Substitutions in a minibinder against a syntaxin N-terminal domain

The target was the syntaxin N-terminal domain-containing protein from Rotaria sordida.

Target sequence: MPPLLWKIIISDFFTHIDSLRANINKISELVEKVTCLHSTLLSVPQADKRIKEELEEKMTNITRIAKNVSPKLKEMQQEQERYQTLEKKFQASIQVEKL

Starting binder sequence: SELERSSSSSSLAEAIEALLRAIAKATAALKRALRKDGHGSEARPRAIRSAFRALIQAIERLLKLLLEYLERRRRALKRQ

Structure prediction before any mutation:
Amino acid sequence: MPPLLWKIIISDFFTHIDSLRANINKISELVEKVTCLHSTLLSVPQADKRIKEELEEKMTNITRIAKNVSPKLKEMQQEQERYQTLEKKFQASIQVEKL
Amino acid sequence: SELERSSSSSSLAEAIEALLRAIAKATAALKRALRKDGHGSEARPRAIRSAFRALIQAIERLLKLLLEYLERRRRALKRQ
Repeated sequence: MPPLLWKIIISDFFTHIDSLRANINKISELVEKVTCLHSTLLSVPQADKRIKEELEEKMTNITRIAKNVSPKLKEMQQEQERYQTLEKKFQASIQVEKL
Repeated sequence: SELERSSSSSSLAEAIEALLRAIAKATAALKRALRKDGHGSEARPRAIRSAFRALIQAIERLLKLLLEYLERRRRALKRQ
């Protein structure tokens, strides 16, 4: 595979990894908050409307981030398939030259 | 029961940990490839593709478990 193309592919993968890491860290933080808020809700004698509203807000934020991750995942899968196809075409071209 | 809800949270925590390990593995593979000038020798590109395929699978599992977790929490709130 040509060195310049390889460098572009690796740079693209780093960009995806950086974006994914940020999203996963945020999801992990929100899940911890949801767990704590739910435990608080169960431990109070009377359900506080504000606790329920904050809990719903955090769960909605998790859903929003998950919805943002899904199309990026499809992009990563499609890019990986394109790069694999390009690599196979490059290898086939080398074999023809040897004939 | 309370234990049933706890086991669902434990499964999600395990999925998050597995995904973080997959991210670290993919990062290490990319750094290793850069150290070798990213030449298209057969072993390095295959290792990178394998790490990314594992990463994609870990994300899919997390998203599935996350949606199930959220649905269970929403049902529990409606019973309050």

All structures and binding outcomes here are predictions drawn from modelled interfaces, not measurements.

Under F52L/L66V, predicted binding was worse than for the starting design, which remained the baseline. Both positions lay in the binder's second helix. F52 had rested against target F13, I17 and M76, whereas leucine reached only F13 and Q80 of the target. Binder L66 had met target I27 and I62, which valine hardly reached. Smaller side chains probably left these hydrophobic patches underfilled, though the loss could not be assigned to either substitution.

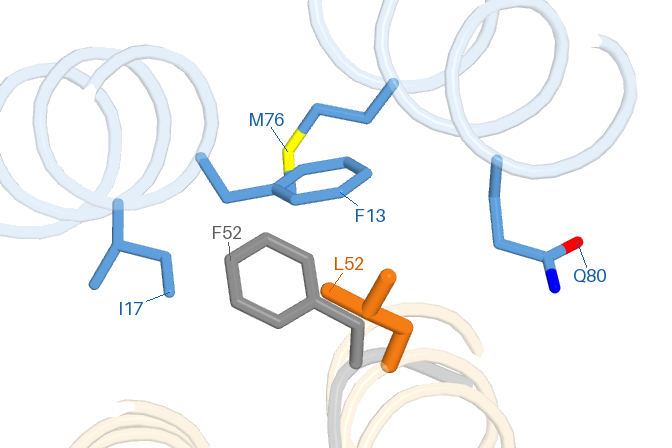
F52L near target F13, I17, M76 and Q80, with the old side chain in gray, the new one in orange and target residues in blue. These views use one predicted model apiece and draw its polar contacts as dashes; the text follows the consensus of the predictions, so the two can differ.

Given L19I/L77W, the binder was expected to bind far worse. In the first helix, L19 had lain against target I24, but isoleucine, which branches closer to the backbone, only grazed it. Late in the second helix, tryptophan kept the contacts of L77 with target L55 and E56 and added K52. Elsewhere, binder L55 left target L20, and binder E60 lost its hydrogen bond to target Q77. Either new shape may have disturbed how the helices sat.

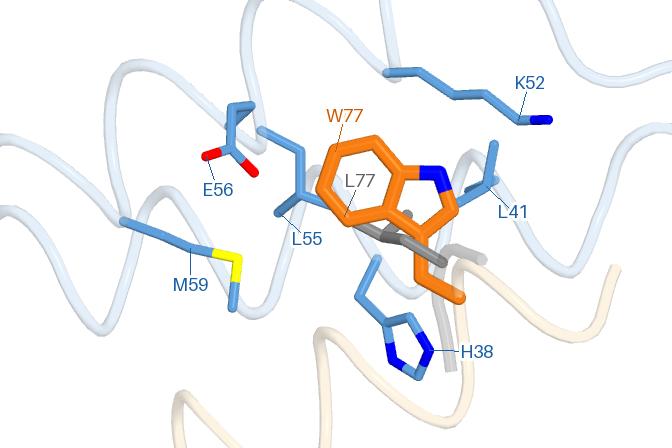
L77W with target H38, L41, K52, L55, E56 and M59.

Against the baseline, the R44L mutant was predicted to bind more weakly. Arginine at this site, early in the second helix, had no stable partner on the target, while leucine reached target W6 and I10. Some neighbouring contacts formed too, but binder L30, L34 and I48 lost their contacts with target I10, F14 and F13, respectively. The new hydrophobic contact seemed to come at the expense of existing packing.

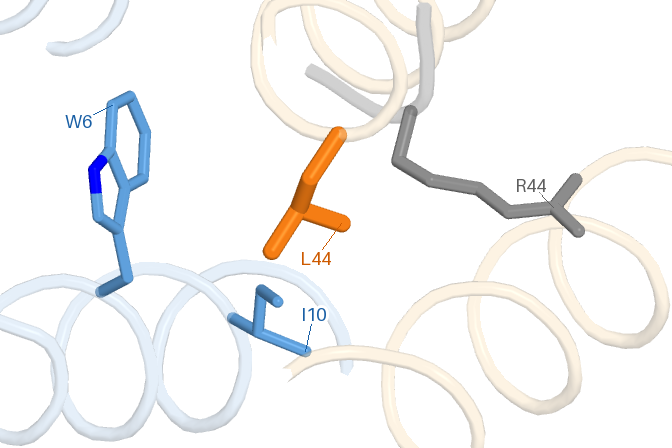
R44L with target W6 and I10.

The binder bearing L19A was predicted to engage the target far less tightly than the baseline, and no reliable bound arrangement emerged. Alanine's methyl group would fall short of target I24, which leucine had covered. Together with the earlier isoleucine mutant, this suggested that leucine's reach mattered here, whether for meeting the target or for supporting the binder's own helices.

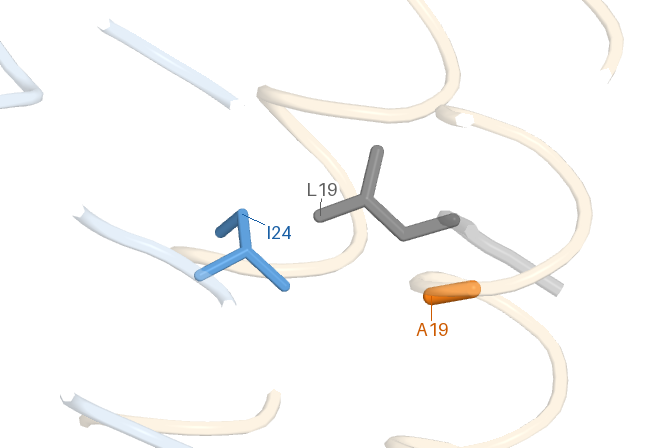
L19A, laid onto the earlier design's pose, with target I24.

Computed binding after R53D/L55E was far worse than that of the baseline, and the mutant could not be placed on the target with confidence. In the second helix, R53 had made no lasting target contact, but L55 had touched target L20. Putting a carboxylate against a leucine costs hydration without offering a charged partner, so L55E was the likelier cause, although the charge reversal at 53 may have contributed.

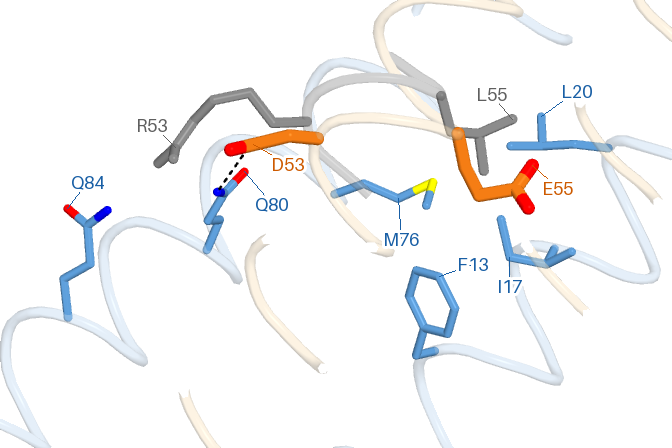
R53D/L55E with target F13, I17, L20, M76, Q80 and Q84.

The binder bearing R73Y performed about like the baseline in the predictions and was not carried forward. Arginine, in the second helix, had hydrogen-bonded to target H38 and lain against H38 and M59. Tyrosine did the same, while contacts elsewhere were both gained and lost. The positive charge therefore appeared dispensable.

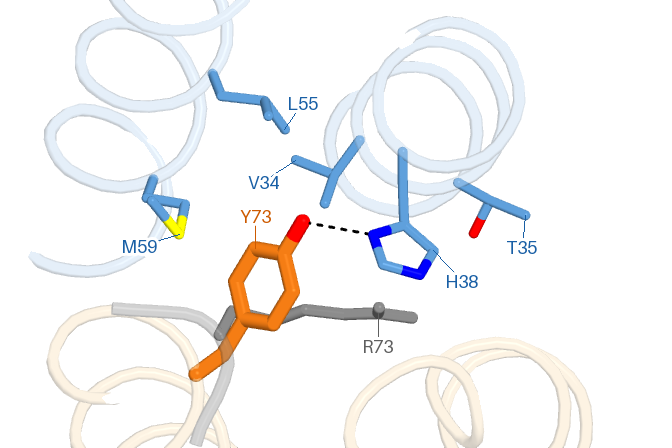
R73Y with target V34, T35, H38, L55 and M59.

Under Y69H, predicted binding was far worse. Tyrosine, in the second helix, had covered target V34 and hydrogen-bonded to T35, whereas histidine held no stable contact with the target. The contacts of binder L55 with target L20 and binder E60 with target Q77 also disappeared. A smaller, more polar ring was apparently a poor match for the valine surface.

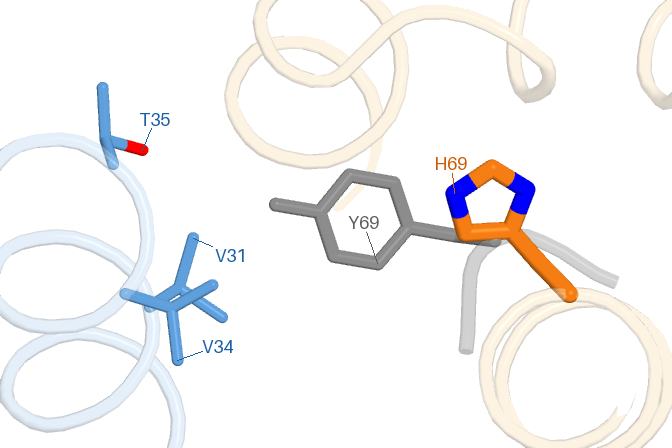
Y69H with target V31, V34 and T35.

Given I16F/L70F, the binder was expected to bind far worse, and modelling found no dependable pose. I16 in the first helix had sat against target S28, and L70 in the second against target M59, I62 and T63. Phenylalanine kept both sites hydrophobic, but its broad, rigid ring may not have fitted one or both.

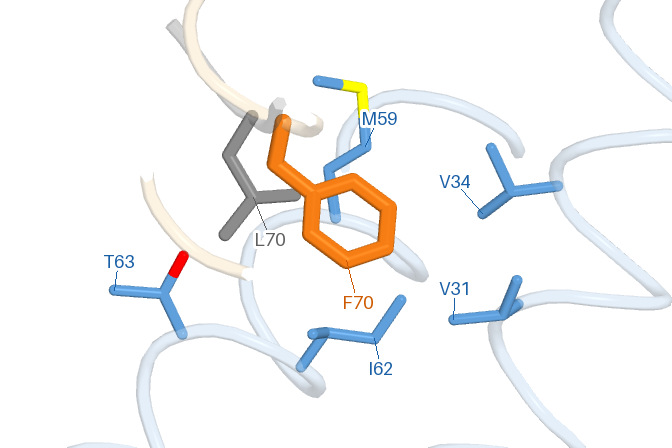
L70F with target V31, V34, M59, I62 and T63.

Set against the baseline, the Y69F/R73L mutant was predicted to bind about the same and was not kept. Phenylalanine still covered target V34, and leucine still met target H38 and M59, but the hydrogen bonds to target T35 and H38 were gone. Nonpolar contact thus seemed to matter more than those bonds. This also suggested that Y69H had suffered chiefly from losing the larger hydrophobic ring.

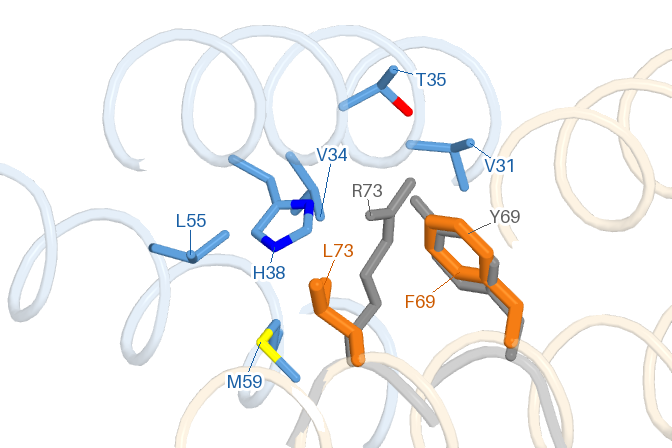
Y69F/R73L with target V31, V34, T35, H38, L55 and M59.

The binder bearing I23V/L34V was predicted to engage the target less tightly than the baseline. Both substitutions shortened side chains in the first helix. I23 had leaned on target R21, while valine only brushed target I17, R21 and I24. L34 had spanned target I10 and F14, while valine retained just I10. Reduced reach was a plausible cause, at either site or both.

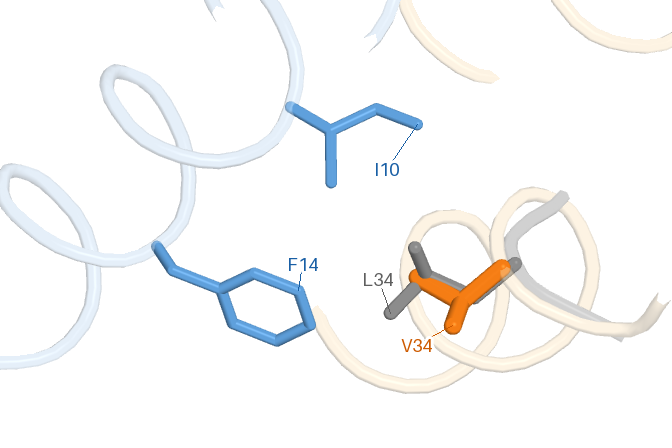
L34V with target I10 and F14.

Computed binding after L34W was on par with that of the baseline, which stayed in place. Tryptophan kept target I10 and exchanged F14 for K7, whose long aliphatic stem can lie against an aromatic ring. Position 34 evidently had room for more bulk, and its contact with target F14 appeared replaceable.

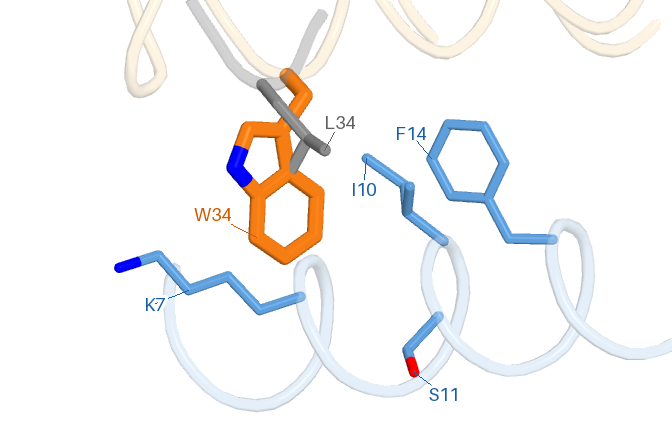
L34W with target K7, I10, S11 and F14.

The binder bearing Q80L outperformed the baseline in the predictions and became the new baseline. Glutamine, the binder's final residue and just beyond the second helix, had only skimmed target L41, L42 and K52. Leucine settled against target L41 and L42, and its backbone hydrogen-bonded to target K52. A nonpolar side chain probably suited these leucines better than an amide, anchoring the binder's end. The gain came despite binder I48 losing contact with target F13.

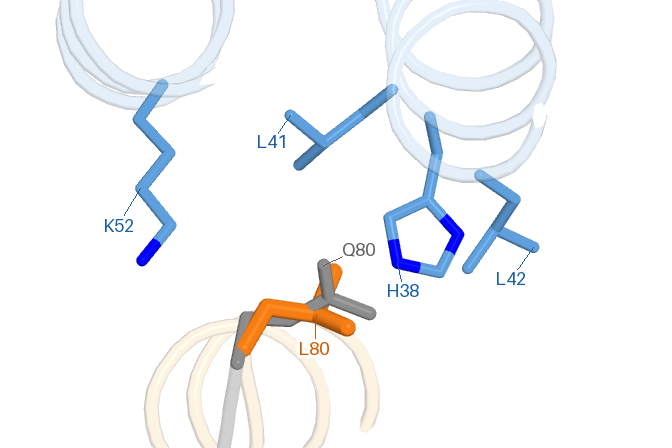
Q80L with target H38, L41, L42 and K52.

Under L12I/L77M, predicted binding was essentially unchanged from the Q80L baseline, and neither substitution was kept. Isoleucine preserved the first-helix contact of L12 with target V31. Flexible methionine kept the contacts of L77 with target K52, L55 and E56 and added M59, while binder L66 lost target I62. These conservative hydrophobic exchanges seemed to redistribute packing without improving it.

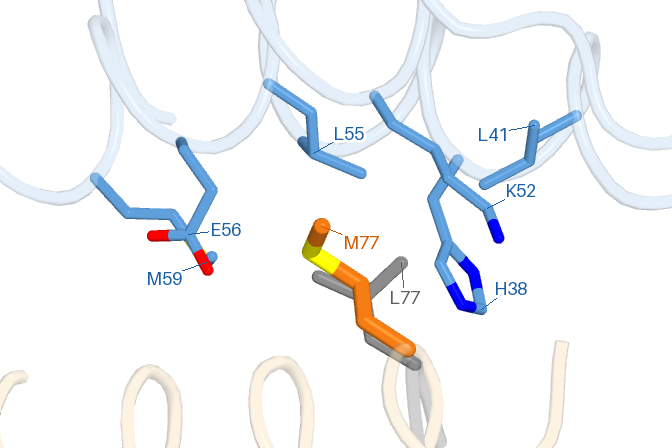
L77M with target H38, L41, K52, L55, E56 and M59.

Given F52L/L77P, the binder was expected to bind far worse, and no trustworthy complex was obtained. In this baseline, F52 met target F13, M76 and Q80, and L77 met target K52, L55 and E56. Proline lacks the backbone hydrogen that a helix needs, so it may have distorted the turn leading to binder L80. F52L had already appeared in a weaker mutant, however, so proline could not take all the blame.

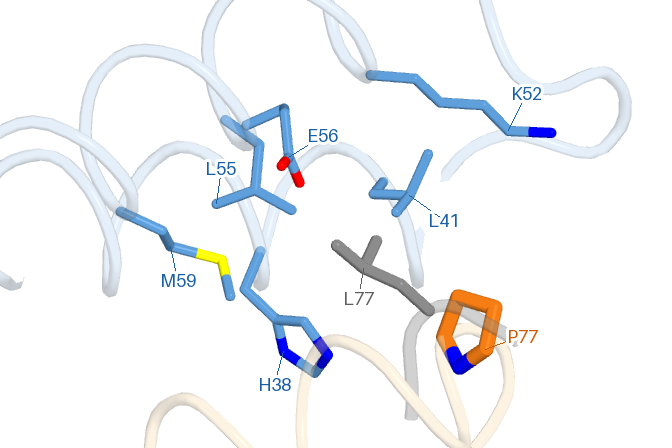
L77P with target H38, L41, K52, L55, E56 and M59.

Compared with the baseline, the I59D mutant was predicted to bind far more weakly. Isoleucine, midway along the second helix, had bridged target L20 and L73, and aspartate retained only the latter. The binder shifted: its L12, I16 and L19 lost target V31, S28 and I24, and its E17 came close to the like-charged target E32. The cost of burying a charge between leucines probably drove the rearrangement.

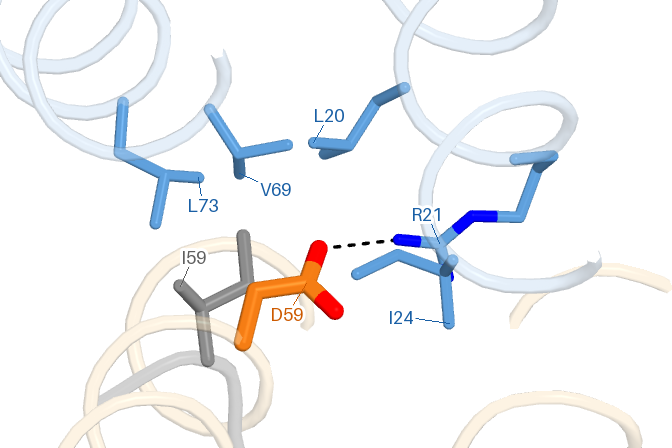
I59D with target L20, R21, I24, V69 and L73.

The binder bearing R49S/F52Y was predicted to engage the target about as tightly as the baseline and was not adopted. Serine gave up the salt bridge from R49, in the second helix, to target E87. Tyrosine kept the contacts of F52 with target F13, M76 and Q80, added H16 and Y83, and hydrogen-bonded to E79. The gain may have offset the loss, or neither may have mattered much.

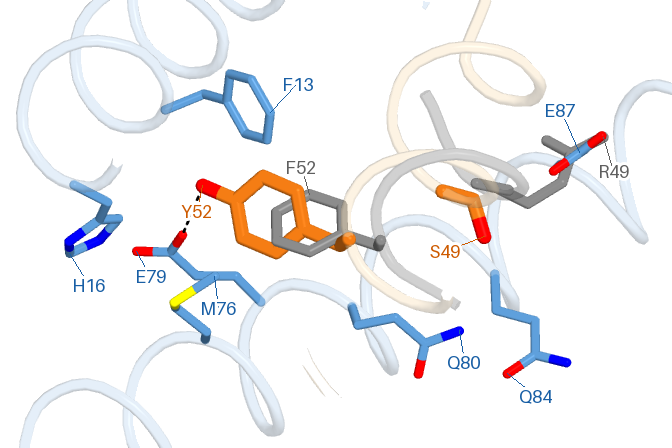
R49S/F52Y with target F13, H16, M76, E79, Q80, Q84 and E87.

Computed binding after P45A/I59A was better than that of the baseline, and both substitutions were kept. Early in the second helix, proline had scarcely reached target W6, whereas alanine lay against target Y83 and made a backbone hydrogen bond to Q84. Nearby, binder S41 hydrogen-bonded to target E87, binder I48 regained target F13, and binder R49 traded its salt bridge for contact with target Q80. Removing proline may have let this region seat more closely, though neither substitution was tested alone. A59 touched target L73 but not L20, just as aspartate had, suggesting that charge had been the problem in I59D.

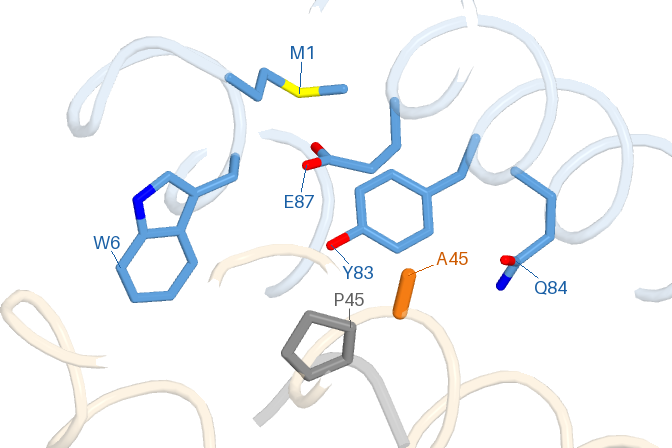
P45A with target M1, W6, Y83, Q84 and E87.

The best design overall carried P45A/I59A/Q80L and was predicted to bind far better than the starting design.

Final binder sequence: SELERSSSSSSLAEAIEALLRAIAKATAALKRALRKDGHGSEARARAIRSAFRALIQAAERLLKLLLEYLERRRRALKRL

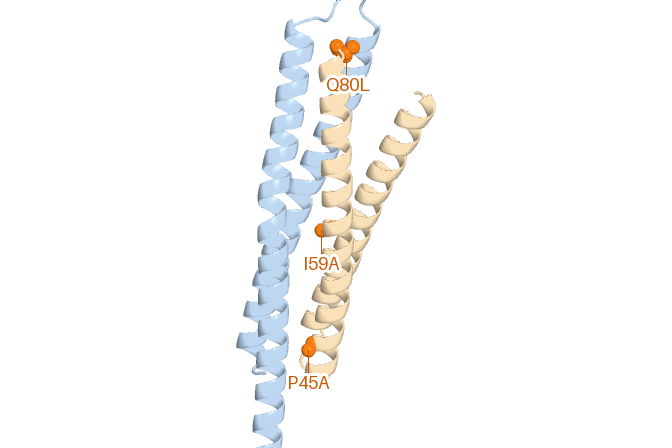
The whole final complex, with the target in pale blue, the binder in pale orange and side chains that differ from the start as orange spheres.

The predictions favored a long, mostly hydrophobic binder face laid along the target's helices. The clearest preferences were leucine at binder position 19 against target I24, a large aromatic ring at 69 against target V34, and leucine at 80 against target L41 and L42. Position 59, facing target L73, suited a nonpolar residue that could be small, and alanine there was favored together with alanine at 45, beside target Y83. Paired substitutions pointed less firmly to an aromatic ring at 52 near target F13 and M76, and to keeping binder I16, I23, L55, L66 and L70. Positions 12, 34, 73 and 77 tolerated some other hydrophobic or aromatic side chains, and the hydrogen bonds from 69 and 73 and the salt bridge from 49 appeared expendable.

The predictions disfavored acidic residues facing target L20 and L73, shortened side chains at 19 or 69, and leucine at 44, which appeared to displace existing packing. Mutants with phenylalanines at 16 and 70, or with proline or tryptophan at 77, also fared poorly, though each of these substitutions came paired with another.